Student: The target is phosphoglycolate phosphatase from Pseudomonadota: MTRIVFDLDGTLIDSAADVQGIANALLPPDQPPLTLAETRAFMGEGVPTFLQRMIAARGLDPEGYDTLHKGFLARYDTAVGQTTAYPGVAETLESLRAAGHRLGVCTNKPARPARAVLAHLGLAEYFDVMLGGDSLPQRKPDPAPLLAILANLGDTHALYVGDSETDAATAHAAAVPFLLFTEGYPKGPAEAIDCAGRFSRFAELPDLVAELG

The starting antibody Fv, with its heavy chain (HC) and light chain (LC) each numbered sequentially, is: VH: DVQLQESGPSLVKPSQTLSLTCSVTGDFSKDEPWSWIRKFPGNRLEYMGYVFNPTFTNYNPSLKSRISITRDTSKNQYYLDLNSVTTEDTATYYCANGILKYWGQGTLVTVSA VL: DIVLTQSPATLSVTPGNSVSLSCRASQSIAITLHWYQQKSHESPRLLIKYRKQRASGIPSRFSGSGSGTDFTLSINSVETEDFGMYFCQQGVNRRFTFGGGTKLEIK

The predicted pose of the binder on its target:
């Protein structure tokens, strides 16, 4: 039995289009909309960091942050309509559970929208525990949320699966082997990310887990 | 790439505190653990502990009452304090980054009267 | 703590021959075993991570294998620059330990 914890956005789900829609609904009408590429570049470190990056990229008044934050959160729970799981995710999660592994989610996405998207995609049933970005005082890359999830899943032989530098840093700080999904939202070159293994299709993951577990 | 350089005294008297600095330059990520490791005479390596941003620490339990690892990110510096040293703390001290990919050159510290 | 026992303590080899270095863990560490080389008057250098993955810039003559408690570093056709100390290391549950080392020396 291996404890396997997943990041959400850019790892299990491709959610950038829905986040883009939220951001563009909040921008003043005279500002250029965020592109999908910009949205991906701003994602991964939580809503406060996303908004700070958006404010900087569009030269918005920093005093407007609280209004943007409230508006973002108000839309986040329902913004699931353009979000899909990456190919093979559901089948892979089912296979890992059938092999006796225990699964969790560690995301900087707030817990309520994270639960909403997992329920919308029919993925919630595969996970024994999930922590969102507002579940603890600490967020990734601090190892605390990952360590808390792992303690709930049992003991020994843990893996963390993610797509970004933030996920790698979290795993390194927790001393947990990191598996990199290469088709998500990295900020820099994926080959520069230190990991125990890497994969581009979820169908590959059960074999990697068997090799590393 | 990252470059690490240890600095501090080469000679410390018993019962004193050993204080070392690791100075870091290059393409440096603050989101990696920063470790201290020492090598005793006879080539035995001992992992001492690490600090991670902002205040997470992990110390070797055998040193837990004597060790402090801290950081000043504005200066790109990481510090080791080892209290109440004895001659058995004579070793070459290294700082290292992340999953121990980058190591400093090491500094020999001798503890003697 | 998990104890890593390396054997042999010293291994004498003629350049061109192949060698294997052993690291045994006191309990299972799955595949979380790393290998370092330290040449005389140099800092340790990461060779192999996660039992078998060569670090960047490490020649293909170095390879690693094993799982659980028994791990091996193999050097195919030893070259003169390969002489020095070799250490294994693990970090399960953030309790990092090193093996006692194997000295590889010229026969």
């Amino acid at each position: 039995m291996t404890r396997i914890v997943f990041d959400l956005d850019g790892t299990l789900i491709d959610s950038a289009a829905d986040v883009q829609g939220i951001a563009n609904a909040l921008l003043p009408p005279d500002q250029p909309p965020l592109t999908l590429a910009e949205t991906r570049a701003f994602m991964g470190e939580g809503v406060p960091t996303f908004l700070q990056r958006m404010i900087a990229a569009r030269g918005l008044d920093p005093e407007g942050y609280d209004t943007l934050h409230k508006g973002f959160l108000a839309r986040y729970d329902t913004a699931v309509g353009q979000t899909t799981a990456y190919p093979g995710v559901a089948e892979t999660l089912e296979s890992l559970r059938a092999a006796g592994h225990r699964l969790g989610v560690c995301t900087n996405k707030p817990a309520r929208p994270a639960r909403a998207v997992l329920a919308h995609l029919g993925l919630a049933e595969y996970f024994d525990v999930m922590l969102g970005g507002d579940s603890l005082p600490q967020r990734k890359p601090d190892p605390a949320p990952l360590l808390a999830i792992l303690a709930n899943l049992g003991d020994t032989h843990a893996l963390y699966v993610g797509d970004s530098e933030t996920d790698a840093a979290t795993a390194h700080a927790a001393a947990v082997p990191f598996l990199l999904f290469t088709e998500g939202y990295p900020k820099g070159p994926a080959e520069a990310i230190d990991c125990a293994g890497r994969f581009s299709r979820f169908a590959e993951l059960p074999d990697l887990v068997a090799e590393l577990g | 790439d990252v470059q690490l350089q240890e600095s501090g005294p080469s000679l410390v008297k018993p019962s004193q505190t050993l204080s070392l600095t690791c100075s870091v330059t290059g393409d440096f990520s603050k989101d990696e653990p920063w470790s201290w490791i020492r090598k005793f005479p006879g080539n035995r390596l001992e992992y001492m502990g690490y600090v991670f941003n902002p205040t997470f620490t992990n110390y070797n339990p055998s040193l837990k009452s004597r060790i402090s690892i801290t950081r000043d990110t504005s200066k790109n510096q990481y510090y080791l304090d080892l209290n109440s040293v004895t001659t058995e703390d004579t070793a070459t001290y290294y700082c290292a980054n992340g999953i121990l990919k980058y190591w400093g050159q090491g500094t020999l510290v001798t503890v003697s009267a | 703590d998990i104890v890593l026992t390396q054997s042999p303590a010293t291994l004498s080899v003629t350049p061109g021959n192949s060698v294997s270095l052993s690291c045994r863990a006191s309990q299972s560490i799955a595949i979380t075993l790393h290998w370092y080389q330290q040449k005389s008057h140099e800092s340790p250098r990461l060779l192999i991570k996660y039992r078998k993955q060569r670090a960047s810039g490490i020649p293909s003559r170095f390879s690693g294998s094993g799982s659980g408690t028994d791990f091996t570093l193999s050097i195919n056709s030893v070259e003169t620059e390969d002489f020095g100390m070799y250490f294994c290391q693990q970090g399960v549950n953030r309790r990092f330990t090193f093996g006692g080392g194997t000295k590889l020396e010229i026969k």

Tutor: Every structure and binding outcome here is a computer prediction, not a measurement.

Student: What happens with HC Asp31→Thr and HC Phe52→Tyr?

Tutor: Predicted binding is essentially unchanged, so the starting design remains the incumbent. In CDR-H2, Tyr52 keeps the ring against target Pro141, Pro143 and Ala173, trading contact with Asp142 for a hydrogen bond to the Pro141 backbone. In CDR-H1, Asp31 rests on target Pro141, whereas Thr31 only grazes Ala169. The gains and losses may cancel.

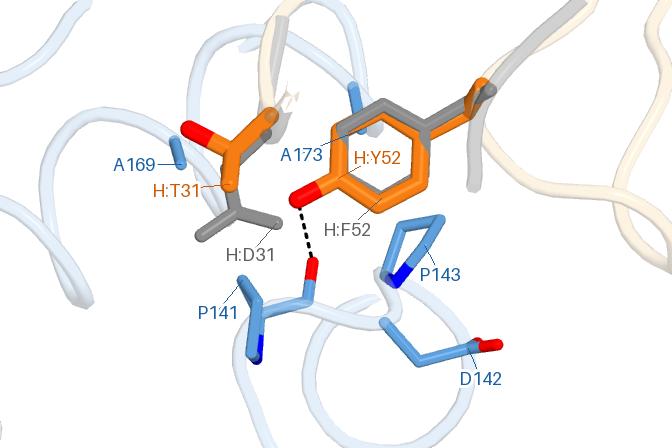
HC Phe52→Tyr and Asp31→Thr near target Pro141, Pro143 and Ala173, with old side chains gray, new ones orange and target residues blue. Here and below, any dashes link polar atoms that lie close in one sampled model; the text goes by what most predictions agree on, which may be fewer bonds.

Student: And HC Tyr50→Leu with LC Ser28→Tyr?

Tutor: The pair is predicted to impair binding severely. HC Tyr50 hydrogen-bonds to the backbone of target Ala173, which leucine's side chain cannot do, while LC Ser28 in CDR-L1 just brushes target His157. The variant has no reliable placement, so the lost bond is only a suspect.

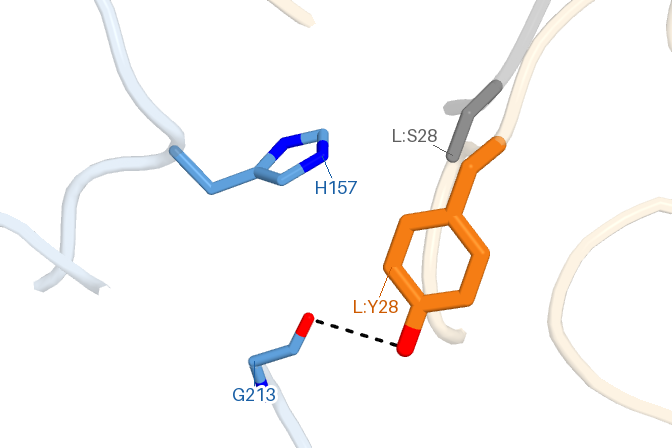
LC Ser28→Tyr beside target His157 and Gly213.

Student: What about HC Pro54→Arg and HC Lys101→Asn?

Tutor: Predicted binding is reduced. Lys101 in CDR-H3 forms a salt bridge with target Asp194, which the shorter, neutral asparagine hardly reaches. HC Glu32 also loses its hydrogen bond to target His172. Neither residue at position 54 has a lasting target contact, so the lost polar interactions are the likelier cause.

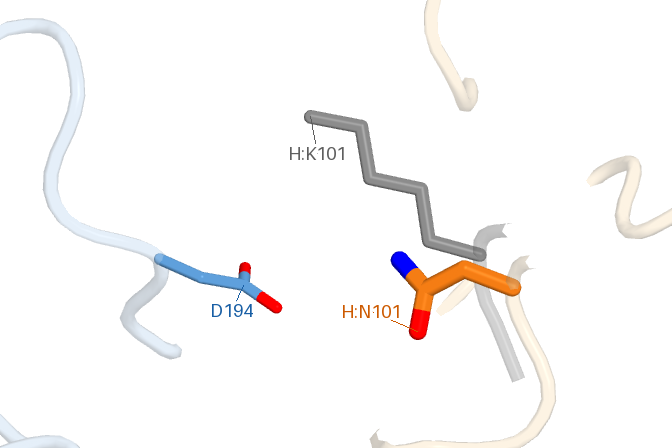
HC Lys101→Asn beside target Asp194.

Student: How does HC Phe56→Leu fare with LC Ser28→Arg?

Tutor: Predicted binding falls steeply, and no dependable pose emerges. Phe56 in CDR-H2 lies against target Pro143 and Leu147, a nonpolar patch suited to a broad ring. Leucine may cover it less well, but arginine also adds bulk and charge near target His157, so either could be responsible.

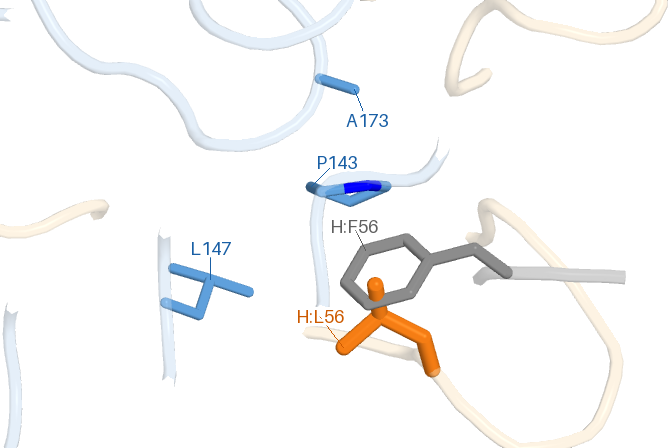
HC Phe56→Leu with target Pro143, Leu147 and Ala173.

Student: What comes of HC Asp31→Asn and LC Ala30→Gly?

Tutor: These are predicted to improve binding, and the variant becomes the incumbent. HC Asn31 only skims target Pro141 and Ala169, while LC Gly30 touches His157 more lightly than alanine does and brushes Gly213. Such faint contacts don't explain the gain. Removing a charge or freeing the CDR-L1 backbone might contribute.

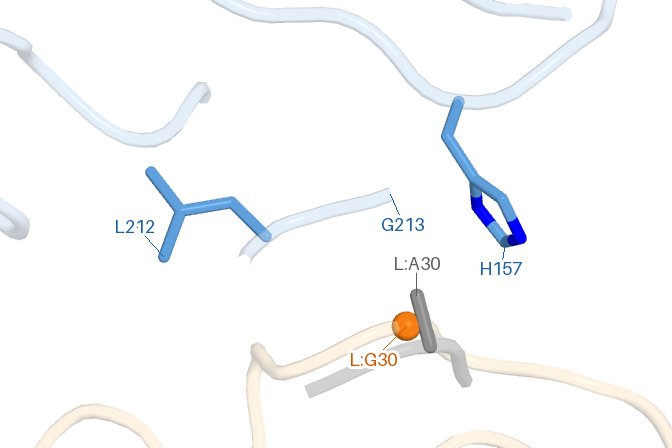
LC Ala30→Gly near target His157, Leu212 and Gly213.

Student: From there, what about HC Asn31→Trp and HC Tyr50→Asp?

Tutor: Predicted binding is greatly reduced. Trp31 presses against target Pro141 and Asp142, but the short Asp50 loses the hydrogen bond to Ala173. The binder shifts: the LC gains contacts, while HC Glu32 and Pro33 let go of target His172 and HC Phe52 leaves Pro141. Both replacements of HC Tyr50 accompany large losses, suggesting it is an anchor, though neither comes alone.

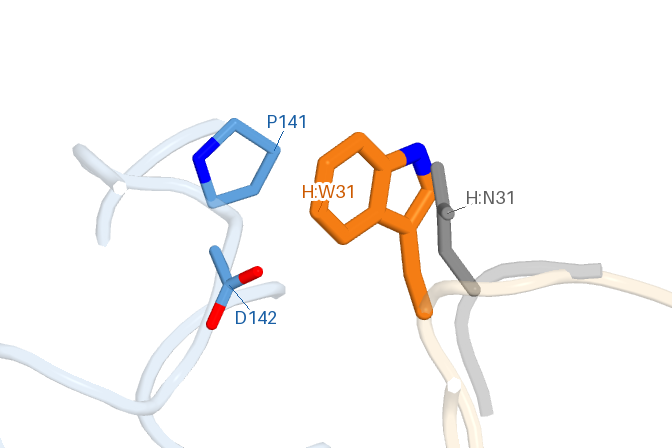
HC Asn31→Trp near target Pro141 and Asp142, with the old binder overlaid on the new pose.

Student: And LC Thr32→Phe with LC Lys52→Tyr?

Tutor: Predicted binding stays about level, and the incumbent stands. Where threonine only grazes target Pro177, Phe32 sits against both it and Ala175, and LC Ile31 also reaches Pro177. In CDR-L2, however, Tyr52 gives up lysine's salt bridge to target Glu211. Extra nonpolar contact may offset the lost charge pair.

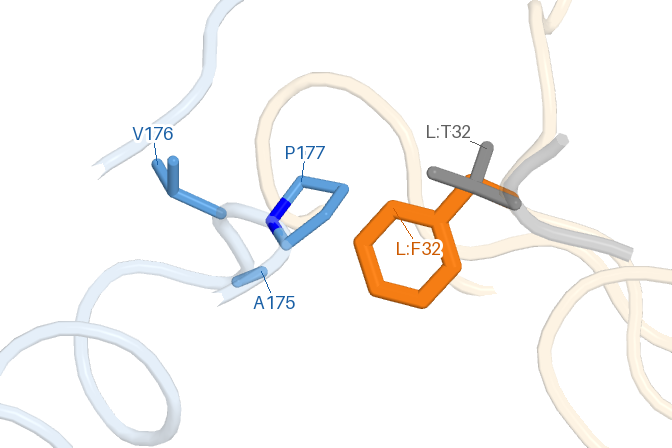
LC Thr32→Phe with target Ala175, Val176 and Pro177.

Student: What if HC Phe56→Leu is paired with LC Tyr50→Leu?

Tutor: That is predicted to impair binding heavily. HC Leu56 still meets target Pro143 and Leu147, but LC Leu50 keeps only Pro177, where tyrosine also covers Cys195 and Ala196. Despite new contacts elsewhere, including a hydrogen bond from HC Asn53 to target Asp142, the HC loses contacts with His172, Ala173 and Pro141. The two rings may help seat the binder, but their roles can't be separated.

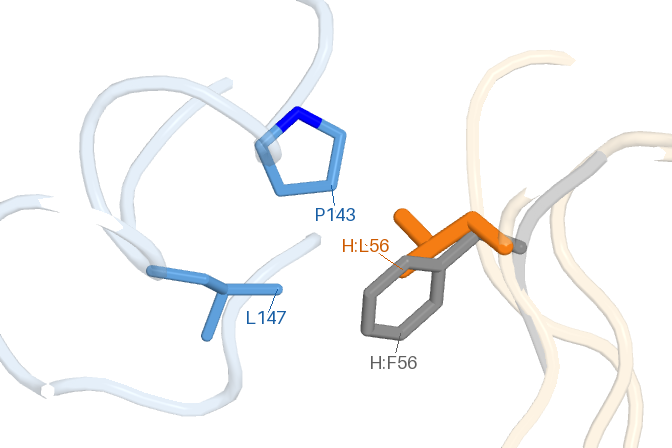
HC Phe56→Leu at target Pro143 and Leu147, with the old binder superimposed on the new pose.

Student: How about HC Asn31→Asp and LC Arg51→Lys?

Tutor: Predicted binding is reduced. Lys51 keeps the positive charge but bonds to the backbone of target Glu211 in place of arginine's salt bridge. The restored HC Asp31 only brushes target Ala169. LC Ser28 loses a hydrogen bond to target His157, while LC Asn93 gains one to Arg3. Arginine's longer, forked side chain may suit Glu211 better, or the returning negative charge may be the cost.

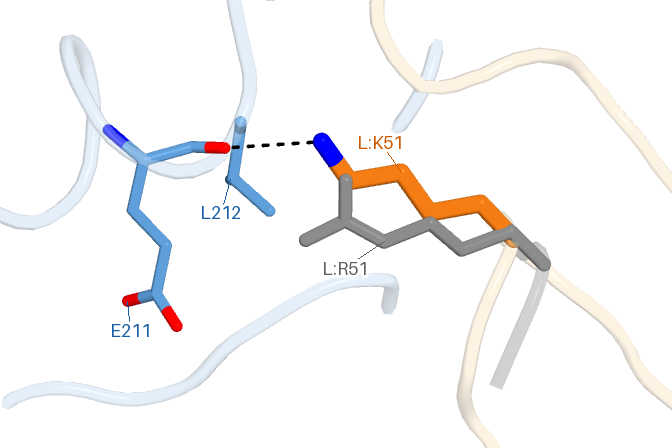
LC Arg51→Lys beside target Glu211 and Leu212.

Student: What do LC Ile29→Leu and LC Ile31→Phe do?

Tutor: Predicted binding is improved, making this the incumbent. Ile31 leans on target Leu212, whereas Phe31 spreads across Leu159, Pro177, Leu179, Ala196, Glu211 and Leu212. Position 29 still just grazes target His157, and HC Ile99 loosens from His172. A large ring filling a mostly hydrophobic patch is the likeliest explanation, although the mutations come together.

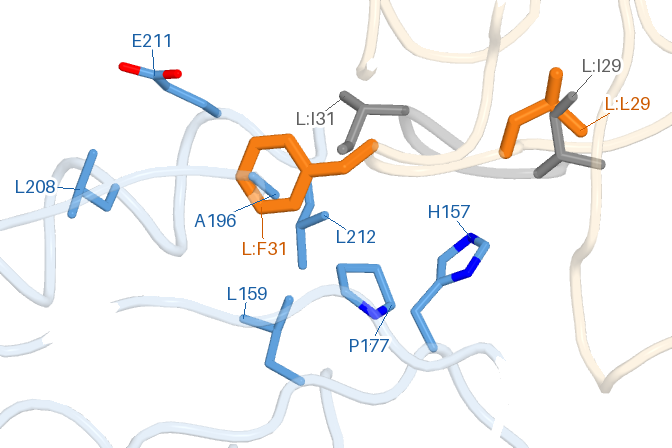
LC Ile31→Phe and Ile29→Leu among target His157, Leu159, Pro177, Ala196 and Leu212.

Student: And HC Pro54→Glu with HC Ile99→Leu?

Tutor: There is no appreciable change in predicted binding, so neither is kept. Leu99 in CDR-H3 settles against target His172, which isoleucine now only skims, and Glu54 loses proline's faint contact with target Asp142. Meanwhile, LC Ser28 loses its bond to target His157 and LC Phe31 slips off Ala196, perhaps offsetting any gain.

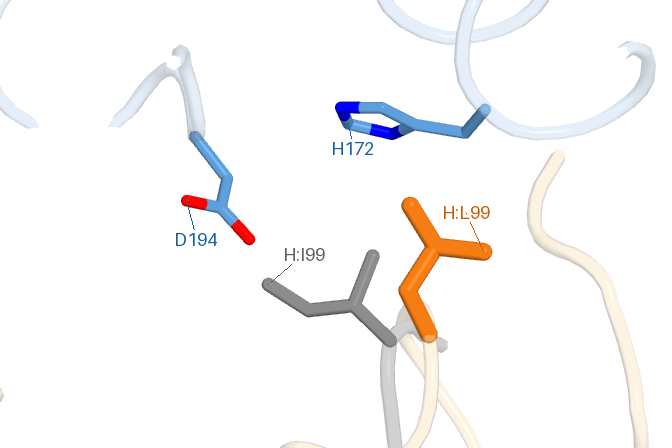
HC Ile99→Leu near target His172 and Asp194.

Student: What follows from LC Phe31→Leu and LC Tyr50→Arg?

Tutor: A large drop in binding is predicted, with no trustworthy pose. In the incumbent, Phe31 covers the hydrophobic patch and Tyr50 lies next door on target Cys195 and Ala196. Leucine offers less surface and arginine brings charge to a largely nonpolar spot, so both plausibly hurt.

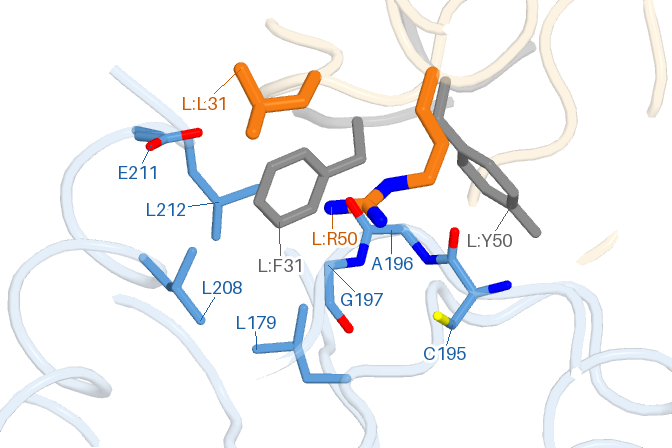
LC Phe31→Leu and Tyr50→Arg near target Leu179, Cys195, Ala196 and Leu212, with the variant overlaid on the earlier design's pose.

Student: What about HC Phe56→Gln and LC Phe31→Gln?

Tutor: Predicted binding is again sharply reduced, and the binder's placement is uncertain. HC Phe56 covers target Pro143 and Leu147, and LC Phe31 the patch around Leu159 and Leu212. A polar amide probably suits neither surface, though how much each mutation costs is unknown.

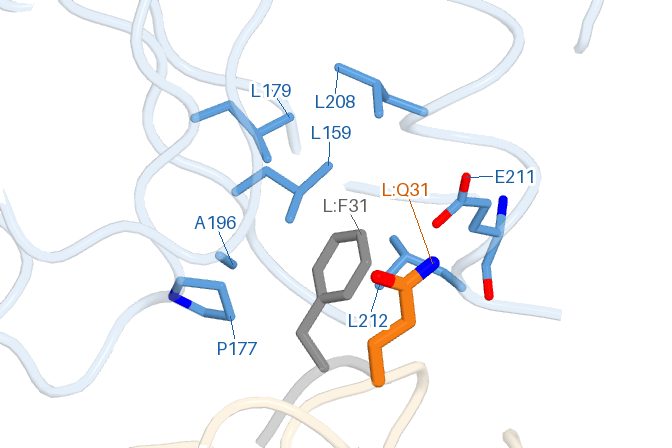
LC Phe31→Gln near target Leu159, Pro177 and Leu212, with the variant superimposed on the earlier design's pose.

Student: And HC Ile99→Leu with LC Gly91→Asn?

Tutor: Together they are predicted to improve binding, and both are kept. HC Leu99 again rests on target His172, while LC Asn91 in CDR-L3, like glycine, only grazes Ala175. LC Ser28, Thr32 and Tyr50 lose contacts with target His157, Pro177 and Cys195, respectively. Leu99 brings no gain alongside HC Glu54, so its partner seems to matter, but the contacts don't show why.

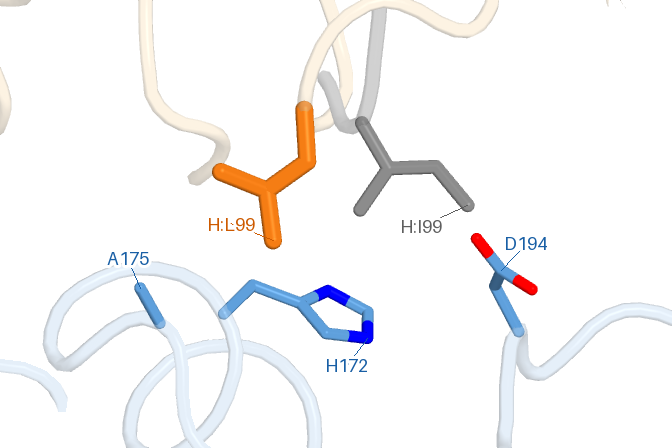
HC Ile99→Leu with target His172, Ala175 and Asp194.

Student: Which design comes out best?

Tutor: That last variant, with a confidently modelled interface and predicted binding far better than the start. It carries HC Asp31→Asn and Ile99→Leu, plus LC Ile29→Leu, Ala30→Gly, Ile31→Phe and Gly91→Asn: VH: DVQLQESGPSLVKPSQTLSLTCSVTGDFSKNEPWSWIRKFPGNRLEYMGYVFNPTFTNYNPSLKSRISITRDTSKNQYYLDLNSVTTEDTATYYCANGLLKYWGQGTLVTVSA VL: DIVLTQSPATLSVTPGNSVSLSCRASQSLGFTLHWYQQKSHESPRLLIKYRKQRASGIPSRFSGSGSGTDFTLSINSVETEDFGMYFCQQNVNRRFTFGGGTKLEIK

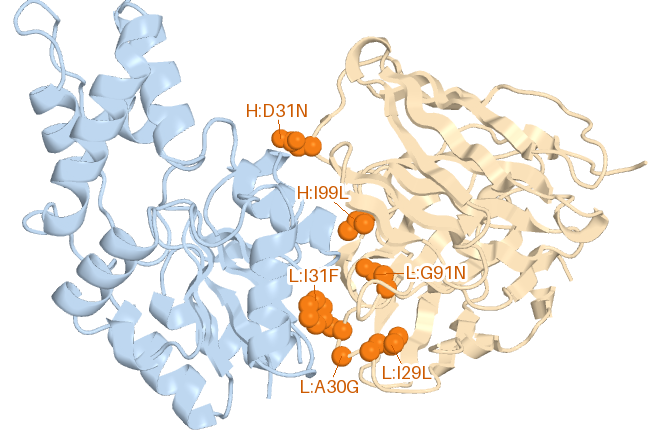
The final complex, with the target pale blue, the binder pale orange and side chains that differ from the start as orange spheres.

Student: So what does this target want from a binder?

Tutor: The predictions favor aromatic rings on its nonpolar patches: LC Phe31 on target Leu159, Pro177, Ala196 and Leu212, with LC Tyr50 alongside; HC Phe56 on Pro143 and Leu147; and phenylalanine or tyrosine at HC 52 on Pro141, Pro143 and Ala173.

They also favor well-placed polar partners. HC Tyr50 bonds to the target's Ala173 backbone, and HC Glu32 to His172, which HC Pro33 and Leu99 also touch. Positive side chains suit the target's acidic residues, with LC Lys49 at Asp194 and LC Arg51 and Lys52 at Glu211. HC Lys101 seems worth keeping too, though its salt bridge is not evident in the final model. Glycine at LC 30 lets the backbone bond to target His157.

The predictions argue against swapping those rings for aliphatic, polar or charged side chains, and perhaps against bulk at LC 28. Every mutation comes paired with another, so each single-position preference remains an inference.